The binder covered a largely hydrophobic surface of a bacterial glutamine cyclotransferase, running across several beta strands and onto a neighboring helical stretch. One strand offered exposed backbone for hydrogen bonding, and charged side chains lay alongside the oily ones.

Target sequence: MGGLTHNDKSIYKSDGTEKIWLLNPETLVEEEYIQVFTNKGKIIGINEMEWIDGKIFANRYQKDGVAIINPKNGAVIGVIDFSPLKKLVTQHDG

Starting minibinder, 66 residues: SIRKLIEERLNELKRVFEKAKNSDPEAKKEFRDALSSMVSYSDEEEMPDLYSAFLKFMKDAKKAFN

A model of the two together, with the target as the first chain:
Amino acid sequence: MGGLTHNDKSIYKSDGTEKIWLLNPETLVEEEYIQVFTNKGKIIGINEMEWIDGKIFANRYQKDGVAIINPKNGAVIGVIDFSPLKKLVTQHDG
Amino acid sequence: SIRKLIEERLNELKRVFEKAKNSDPEAKKEFRDALSSMVSYSDEEEMPDLYSAFLKFMKDAKKAFN
Repeated sequence: MGGLTHNDKSIYKSDGTEKIWLLNPETLVEEEYIQVFTNKGKIIGINEMEWIDGKIFANRYQKDGVAIINPKNGAVIGVIDFSPLKKLVTQHDG
Repeated sequence: SIRKLIEERLNELKRVFEKAKNSDPEAKKEFRDALSSMVSYSDEEEMPDLYSAFLKFMKDAKKAFN
């Protein structure tokens, strides 16, 4: 299962791999793609996406967090990992 | 939506931070250590406003418990 997002010019589609496809806005045909990566390699599992402030924000399948992706080249420019917060909430409840 | 998720998590983090202010030193350290593991970012100067706001809170909260 993948996600969709768009800006004024482009439609982006994920498919759970490391690719984000650029679709033709009229035909919806997959025309190009970028690959999501860090300095450690390509990042698989790209799922839901949202266009925010000129970047692609994406979650990853089975990960509790968000990656911020440069749409021009697929580079991950930031990450928020929410898993430490889950531990803090559980401790306060307990 | 991802925007809503980030906003909800930031609000929850703020609530945990306020409770941690009145906690013992070990709880404060656990909060500070957790903050250190939550974010990473590149050297790029142009970050989305939503991400920058999250980073700013994280830095301020971490300093408050130094």

Every structure and binding effect described here was computed, not measured.

In the starting model, the binder's first helix set I2 and I6 against target F57 and V66, and L5 and R9 against target F82. Its second helix met target L88. Binder M38, S40 and S42 paired their backbones with target D81, V79 and I77, while Y51 and F54 in the binder's third helix covered target I80. Each binder mutant was made from the incumbent, the best design at that point.

With R9A/E12L/A53P/F54M, the binder was predicted to hold the target less firmly. Binder A9 no longer reached target L85, and M54 lost target F82, although L12 picked up target L85 and V89. The lost packing may have outweighed the new, and a proline could have strained the third helix.

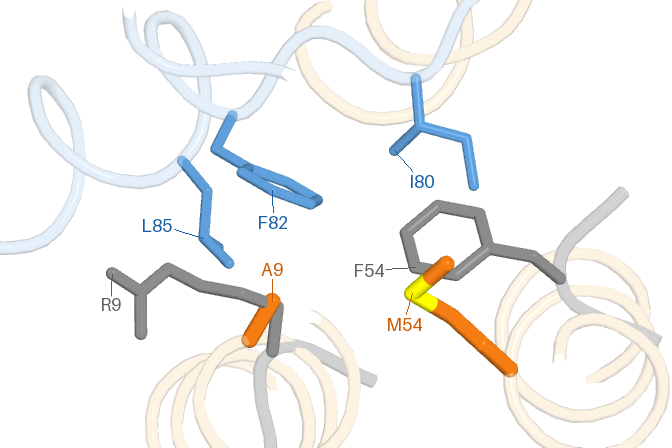
R9A and F54M beside target I80, F82 and L85, with old side chains gray, new ones orange and target residues blue. Throughout, dashed lines are the polar contacts of just the one model drawn; only those that persist from model to model count as bonds in the text.

The I2Y/R9N/L13M/F31M variant lost a great deal of predicted affinity. It could not be placed reliably, so its contacts were unknown. Binder I2 had nestled among target M49, F57, A58 and V66, where a tyrosine may have been too bulky, but the other mutations also replaced interface residues.

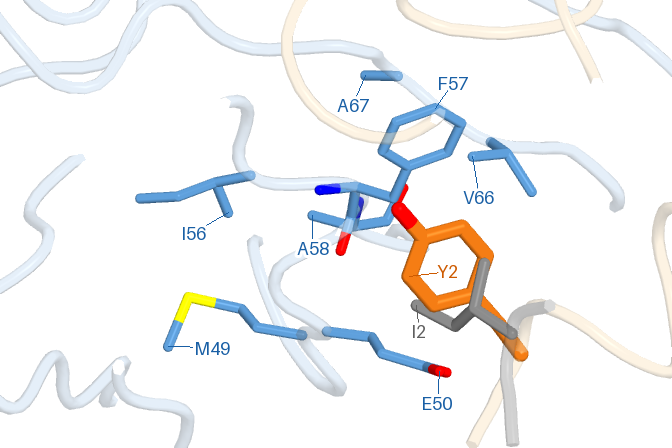
I2Y, overlaid on the earlier design's pose, near target M49, F57, A58 and V66.

With the incumbent as the baseline, R3G/E30V/A34M/Y41G raised predicted affinity, and this mutant took over. Binder M34 reached target P84 as well as L88, a plausible benefit of a longer hydrophobic side chain. Binder G3 gave up target I52 but kept its backbone hydrogen bond to target E50, while binder V30 and G41 made little or no contact. No single mutation could be credited.

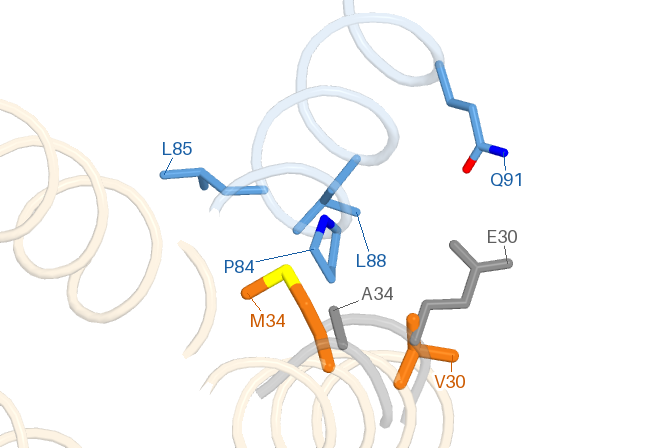
A34M and E30V near target P84, L85, L88 and Q91.

The binder bearing I6T/M47Y/D49Y/Y51Q was expected to stick far worse than the incumbent. No trustworthy complex emerged. Binder I6 had rested on target F57, V66 and I80, and binder Y51 on target I68, G78 and I80, so smaller polar replacements probably suited this greasy patch poorly.

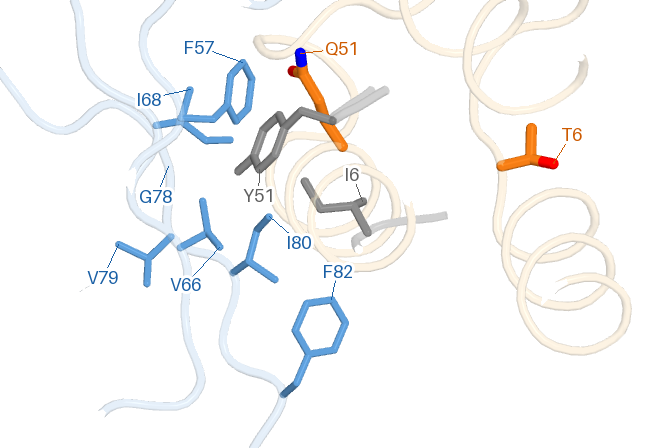
Y51Q and I6T among target F57, V66, I68 and I80.

Modelled engagement of the target by the S42V/P48A variant waned sharply. Binder V42 touched target G78 but lacked the backbone hydrogen bond to target I77. Binder P48 had fitted against target D53, K55 and F57, whereas alanine met only target I52. Both mutations may have reshaped the loop, and the first helix lost some packing too.

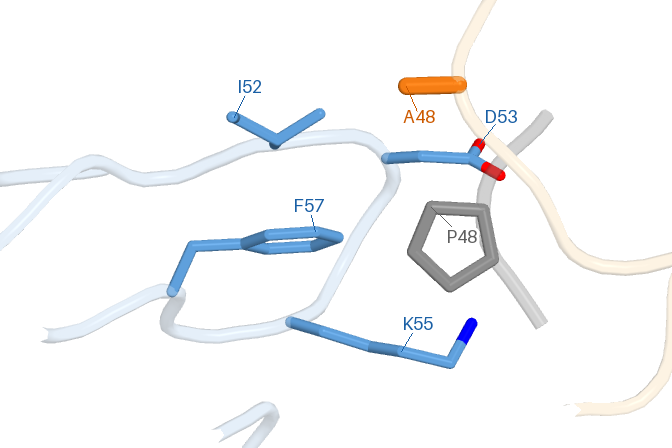
P48A beside target I52, D53, K55 and F57.

With G3R/E12A/M34A/S42V, the binder's computed hold on the target was less firm. Binder R3 regained target I52 and A12 settled on target L85, but A34 lost target P84. Valine at binder position 42 again came without the backbone bond to target I77, making it a reasonable suspect.

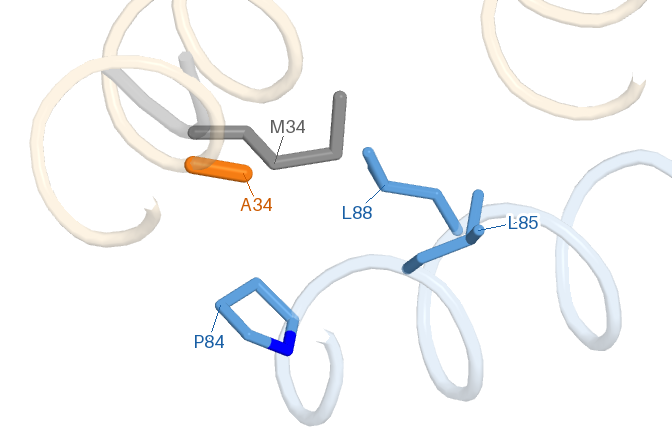
M34A next to target P84, L85 and L88.

The A20V/V30E/M34A/D43P variant gained predicted affinity and became the incumbent. Binder V20 reached target H92, which alanine had not, and nearby V16 added target V89 and H92. Binder E30 grazed target L88 and Q91, and P43 grazed target I77, perhaps while stiffening the loop. Wider coverage of the target's helical stretch may explain the gain; methionine at binder position 34 was evidently dispensable.

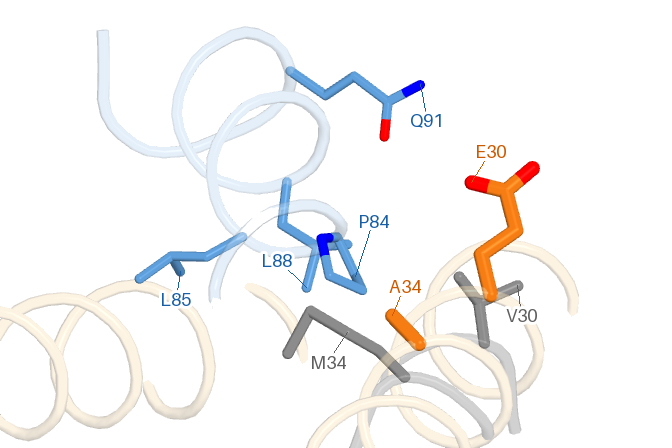
M34A and V30E facing target P84, L85, L88 and Q91.

Relative to the new incumbent, I6L/R9S/G41N/D49S greatly lowered predicted affinity. Binder L6 traded target V66 for F82, and S9 fell short of target L85. Binder E44 also lost the salt bridge to target K55 and hydrogen bond to target N70 that it made in the incumbent. An added hydrogen bond from binder S49 to target D53 apparently could not compensate.

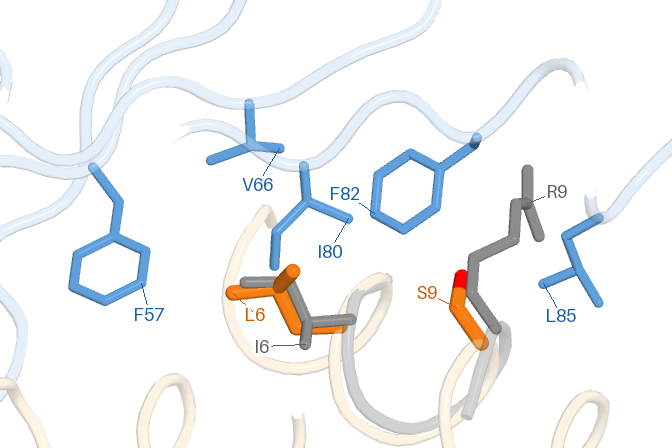
I6L and R9S near target F57, V66, F82 and L85.

The binder bearing R15Q/V39A/M47D/D49Q was predicted to stick worse than the incumbent. Binder Q15 lost arginine's salt bridge to target D93, and D47 only brushed target I77, where methionine had packed. A charge beside that hydrophobic residue may have unsettled the loop, since binder S42 and E44 lost their polar contacts as well.

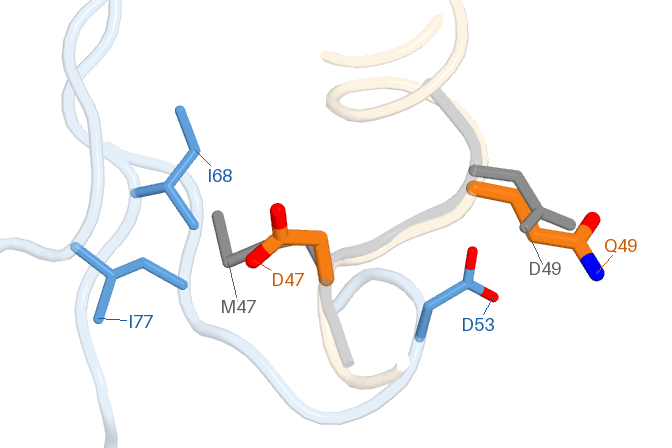
D49Q and M47D beside target D53, I68 and I77.

Computed engagement by the E46R/D49K variant intensified, and both mutations were carried forward. Binder D49 had sat close to target D53, acid against acid; lysine kept the backbone hydrogen bond without that repulsion. Binder R46, like the glutamate before it, scarcely met target K55. Charge relief was a plausible cause, though earlier mutants that removed D49 alongside other changes had fared worse.

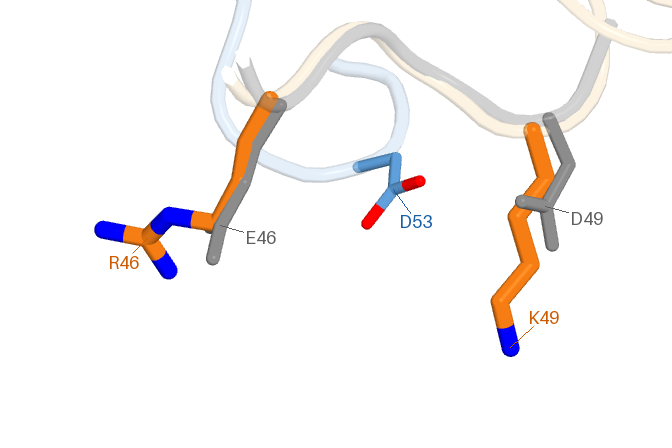
D49K and E46R near target D53.

With I6W/E12Q/V20Y/R46H, the binder held the target far less firmly in the prediction. Binder W6 left target F57 for I80 and F82, and binder E44 lost its salt bridge. New contacts, including a hydrogen bond from binder Y20 to target H92, did not rescue the mutant. Tryptophan may have been too large for isoleucine's seat.

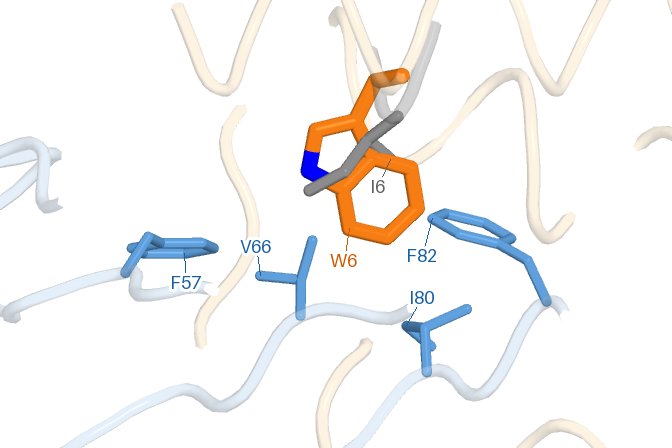
I6W among target F57, V66, I80 and F82.

The G3R/M38V/G41V/Y51M variant suffered a large loss of predicted affinity, and it docked differently. Binder M51 lay on target D64, G65 and F82, away from tyrosine's place on target I68 and I80. Binder positions 3 and 38 lost their backbone bonds to target E50 and D81. With the whole binder displaced, blame was hard to assign.

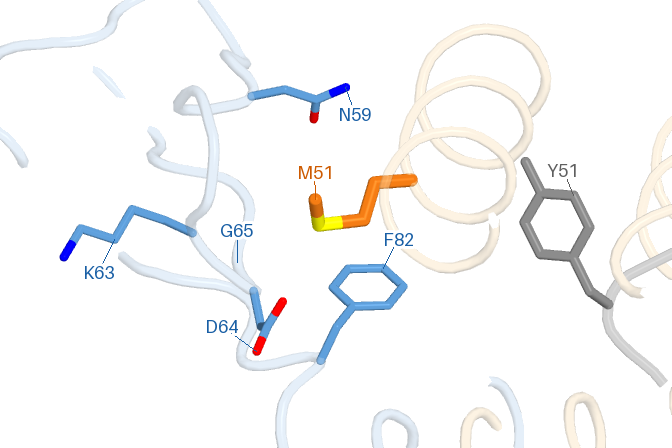
Y51M, with the old binder overlaid on the new pose, near target D64, G65 and F82.

Against the incumbent, V16T/A34L/E44Y/F54G steeply lowered modelled affinity. Binder T16 kept target L88 but let go of V89 and H92. Binder Y44 made none of glutamate's contacts, and G54 had no side chain to cover target I80 and F82. Binder K19 also lost its links to target H92 and D93, so the damage was probably spread widely.

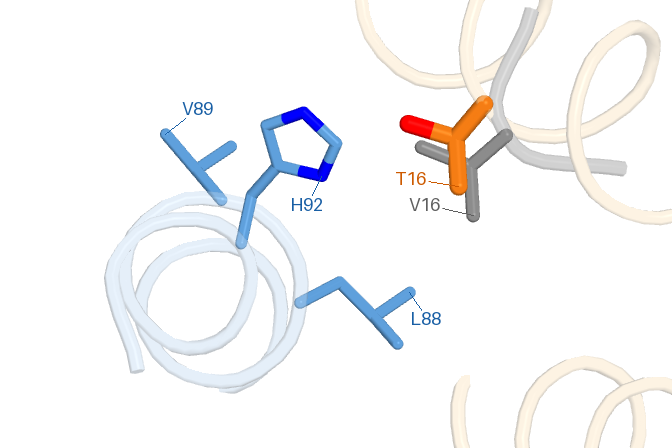
V16T beside target L88, V89 and H92.

The binder bearing R9Y/E44Q was computed to stick much worse than the incumbent. Binder Y9 kept target F82 and L85, adding target I80 and a hydrogen bond to the backbone of target D81. Binder Q44, however, lost target K55, N70 and I77. A neutral amide cannot form a salt bridge, which may explain the result, although tyrosine could also have disturbed its neighbors.

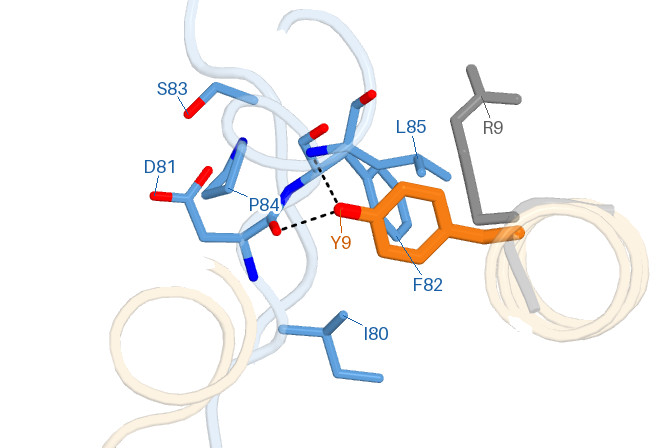
R9Y near target I80, D81, F82 and L85.

Predicted engagement by the G3R/E12A/V39S/S40A variant fell away steeply. Its placement was too uncertain to read contacts from. In the incumbent, binder G3 and S40 had bonded through their backbones to target E50 and V79, and E12 had leaned on target L85. Backbone bonds can survive a side chain swap, so the cause remained unclear.

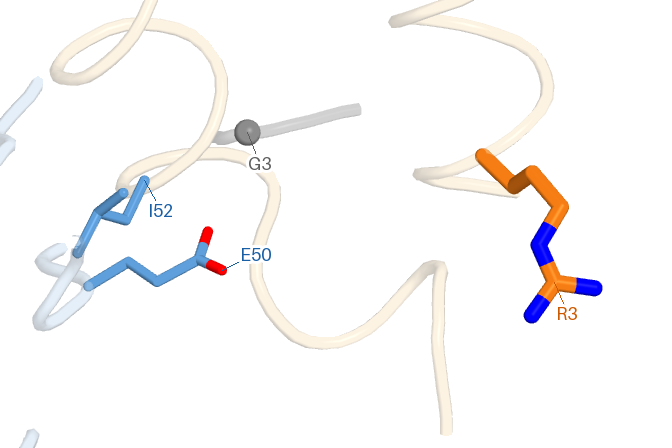
G3R, overlaid on the earlier design's pose, beside target E50 and I52.

With I6L/R9N/P43N/Y51V, the binder was expected to grip the target much less firmly. Binder L6 moved from target F57 and V66 to F82, while V51 touched target F57 instead of I68 and I80. Leucine had now missed target V66 twice, suggesting that isoleucine's shape mattered as well as its greasiness.

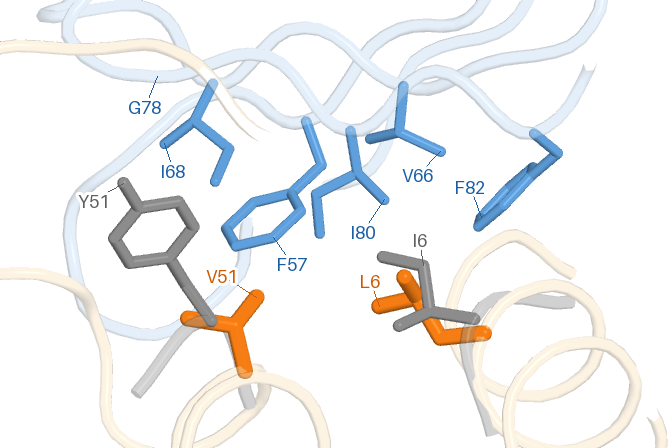
Y51V and I6L among target F57, V66, I68, I80 and F82.

The I2L/R9K/V16E/E44L variant lost much of its computed affinity. It yielded no dependable pose. V16E put a charge where valine had met target L88, V89 and H92, and E44L removed the partner of target K55. Either mismatch could have hurt, obscuring the effect of the two gentler swaps.

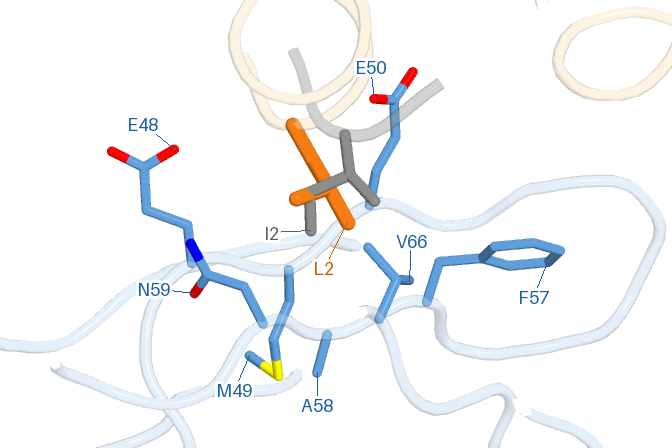
I2L near target E48, M49, E50, F57, A58 and V66.

Compared with the incumbent, E30L/F31Y sharply lowered predicted affinity. Again the binder could not be positioned with confidence. Leucine could not replace binder E30's hydrogen bond to target Q91, and tyrosine added a hydroxyl to a ring that had rested on target L88. Those contacts alone hardly explained so large a drop.

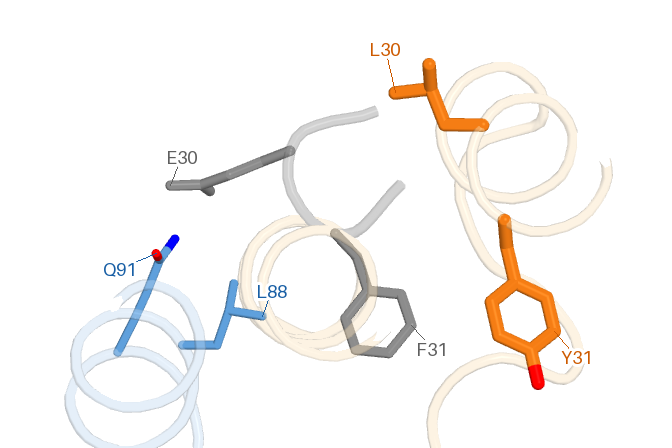
E30L and F31Y, overlaid on the earlier design's pose, beside target L88 and Q91.

The binder bearing V39S/R46E was modelled as sticking far worse than the incumbent. Both positions only skimmed the surface before and after, binder 39 near target V79 and binder 46 near target K55. The contacts did not account for the loss; altered loop shape or charge was one possibility.

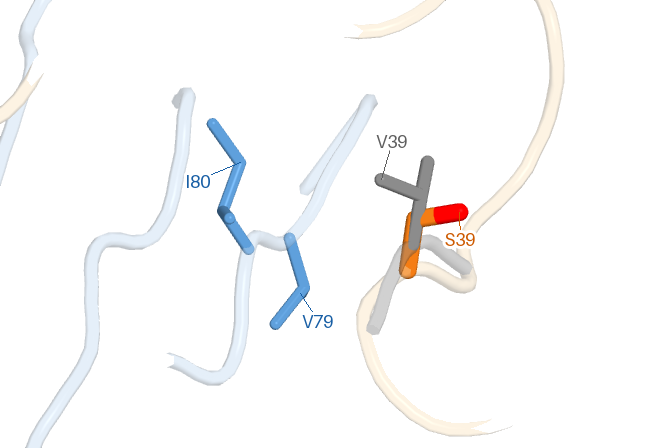
V39S next to target V79 and I80.

The best design overall was therefore the E46R/D49K mutant, which carried R3G/A20V/Y41G/D43P/E46R/D49K relative to the start, binder positions 30 and 34 having reverted. It was predicted to bind far better than the starting design, with a confidently modelled interface.

Final sequence: SIGKLIEERLNELKRVFEKVKNSDPEAKKEFRDALSSMVSGSPEERMPKLYSAFLKFMKDAKKAFN

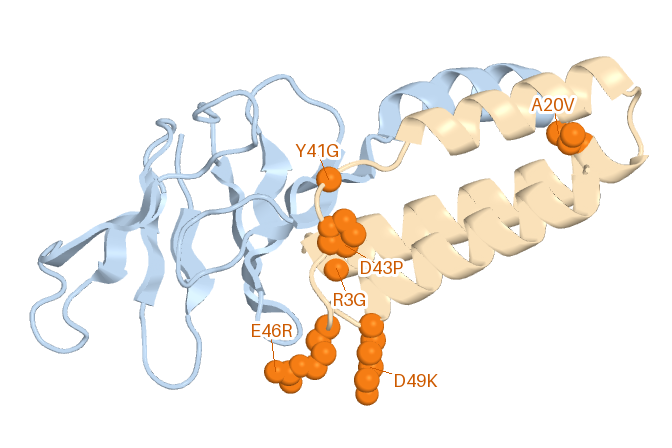
The final complex, with the target pale blue, the binder pale orange and side chains that differ from the start as orange spheres.

Because mutations always came in groups, the lessons for single positions were inferences. The predictions favored closely fitted hydrophobic side chains over the target's strands: isoleucines at binder positions 2 and 6 on target F57 and V66, and aromatic Y51 and F54 around target I80. On the helical stretch, they favored the binder's long R9 across target F82 and L85, F31 on target L88, and valines at 16 and 20 near target H92.

Around the loop, the favored designs kept the backbone pairing of binder M38, S40 and S42, the packing of binder M47 and P48, and an acidic E44 facing target K55. The best also had glycines at binder positions 3 and 41, proline at 43, and basic residues at 46 and 49, the latter beside target D53. The predictions argued against an acid at binder position 49, against reshaping either isoleucine, and against putting polar groups on the hydrophobic patches. Even lightly touching loop positions called for care, since every mutant that replaced binder V39 was predicted to bind more weakly.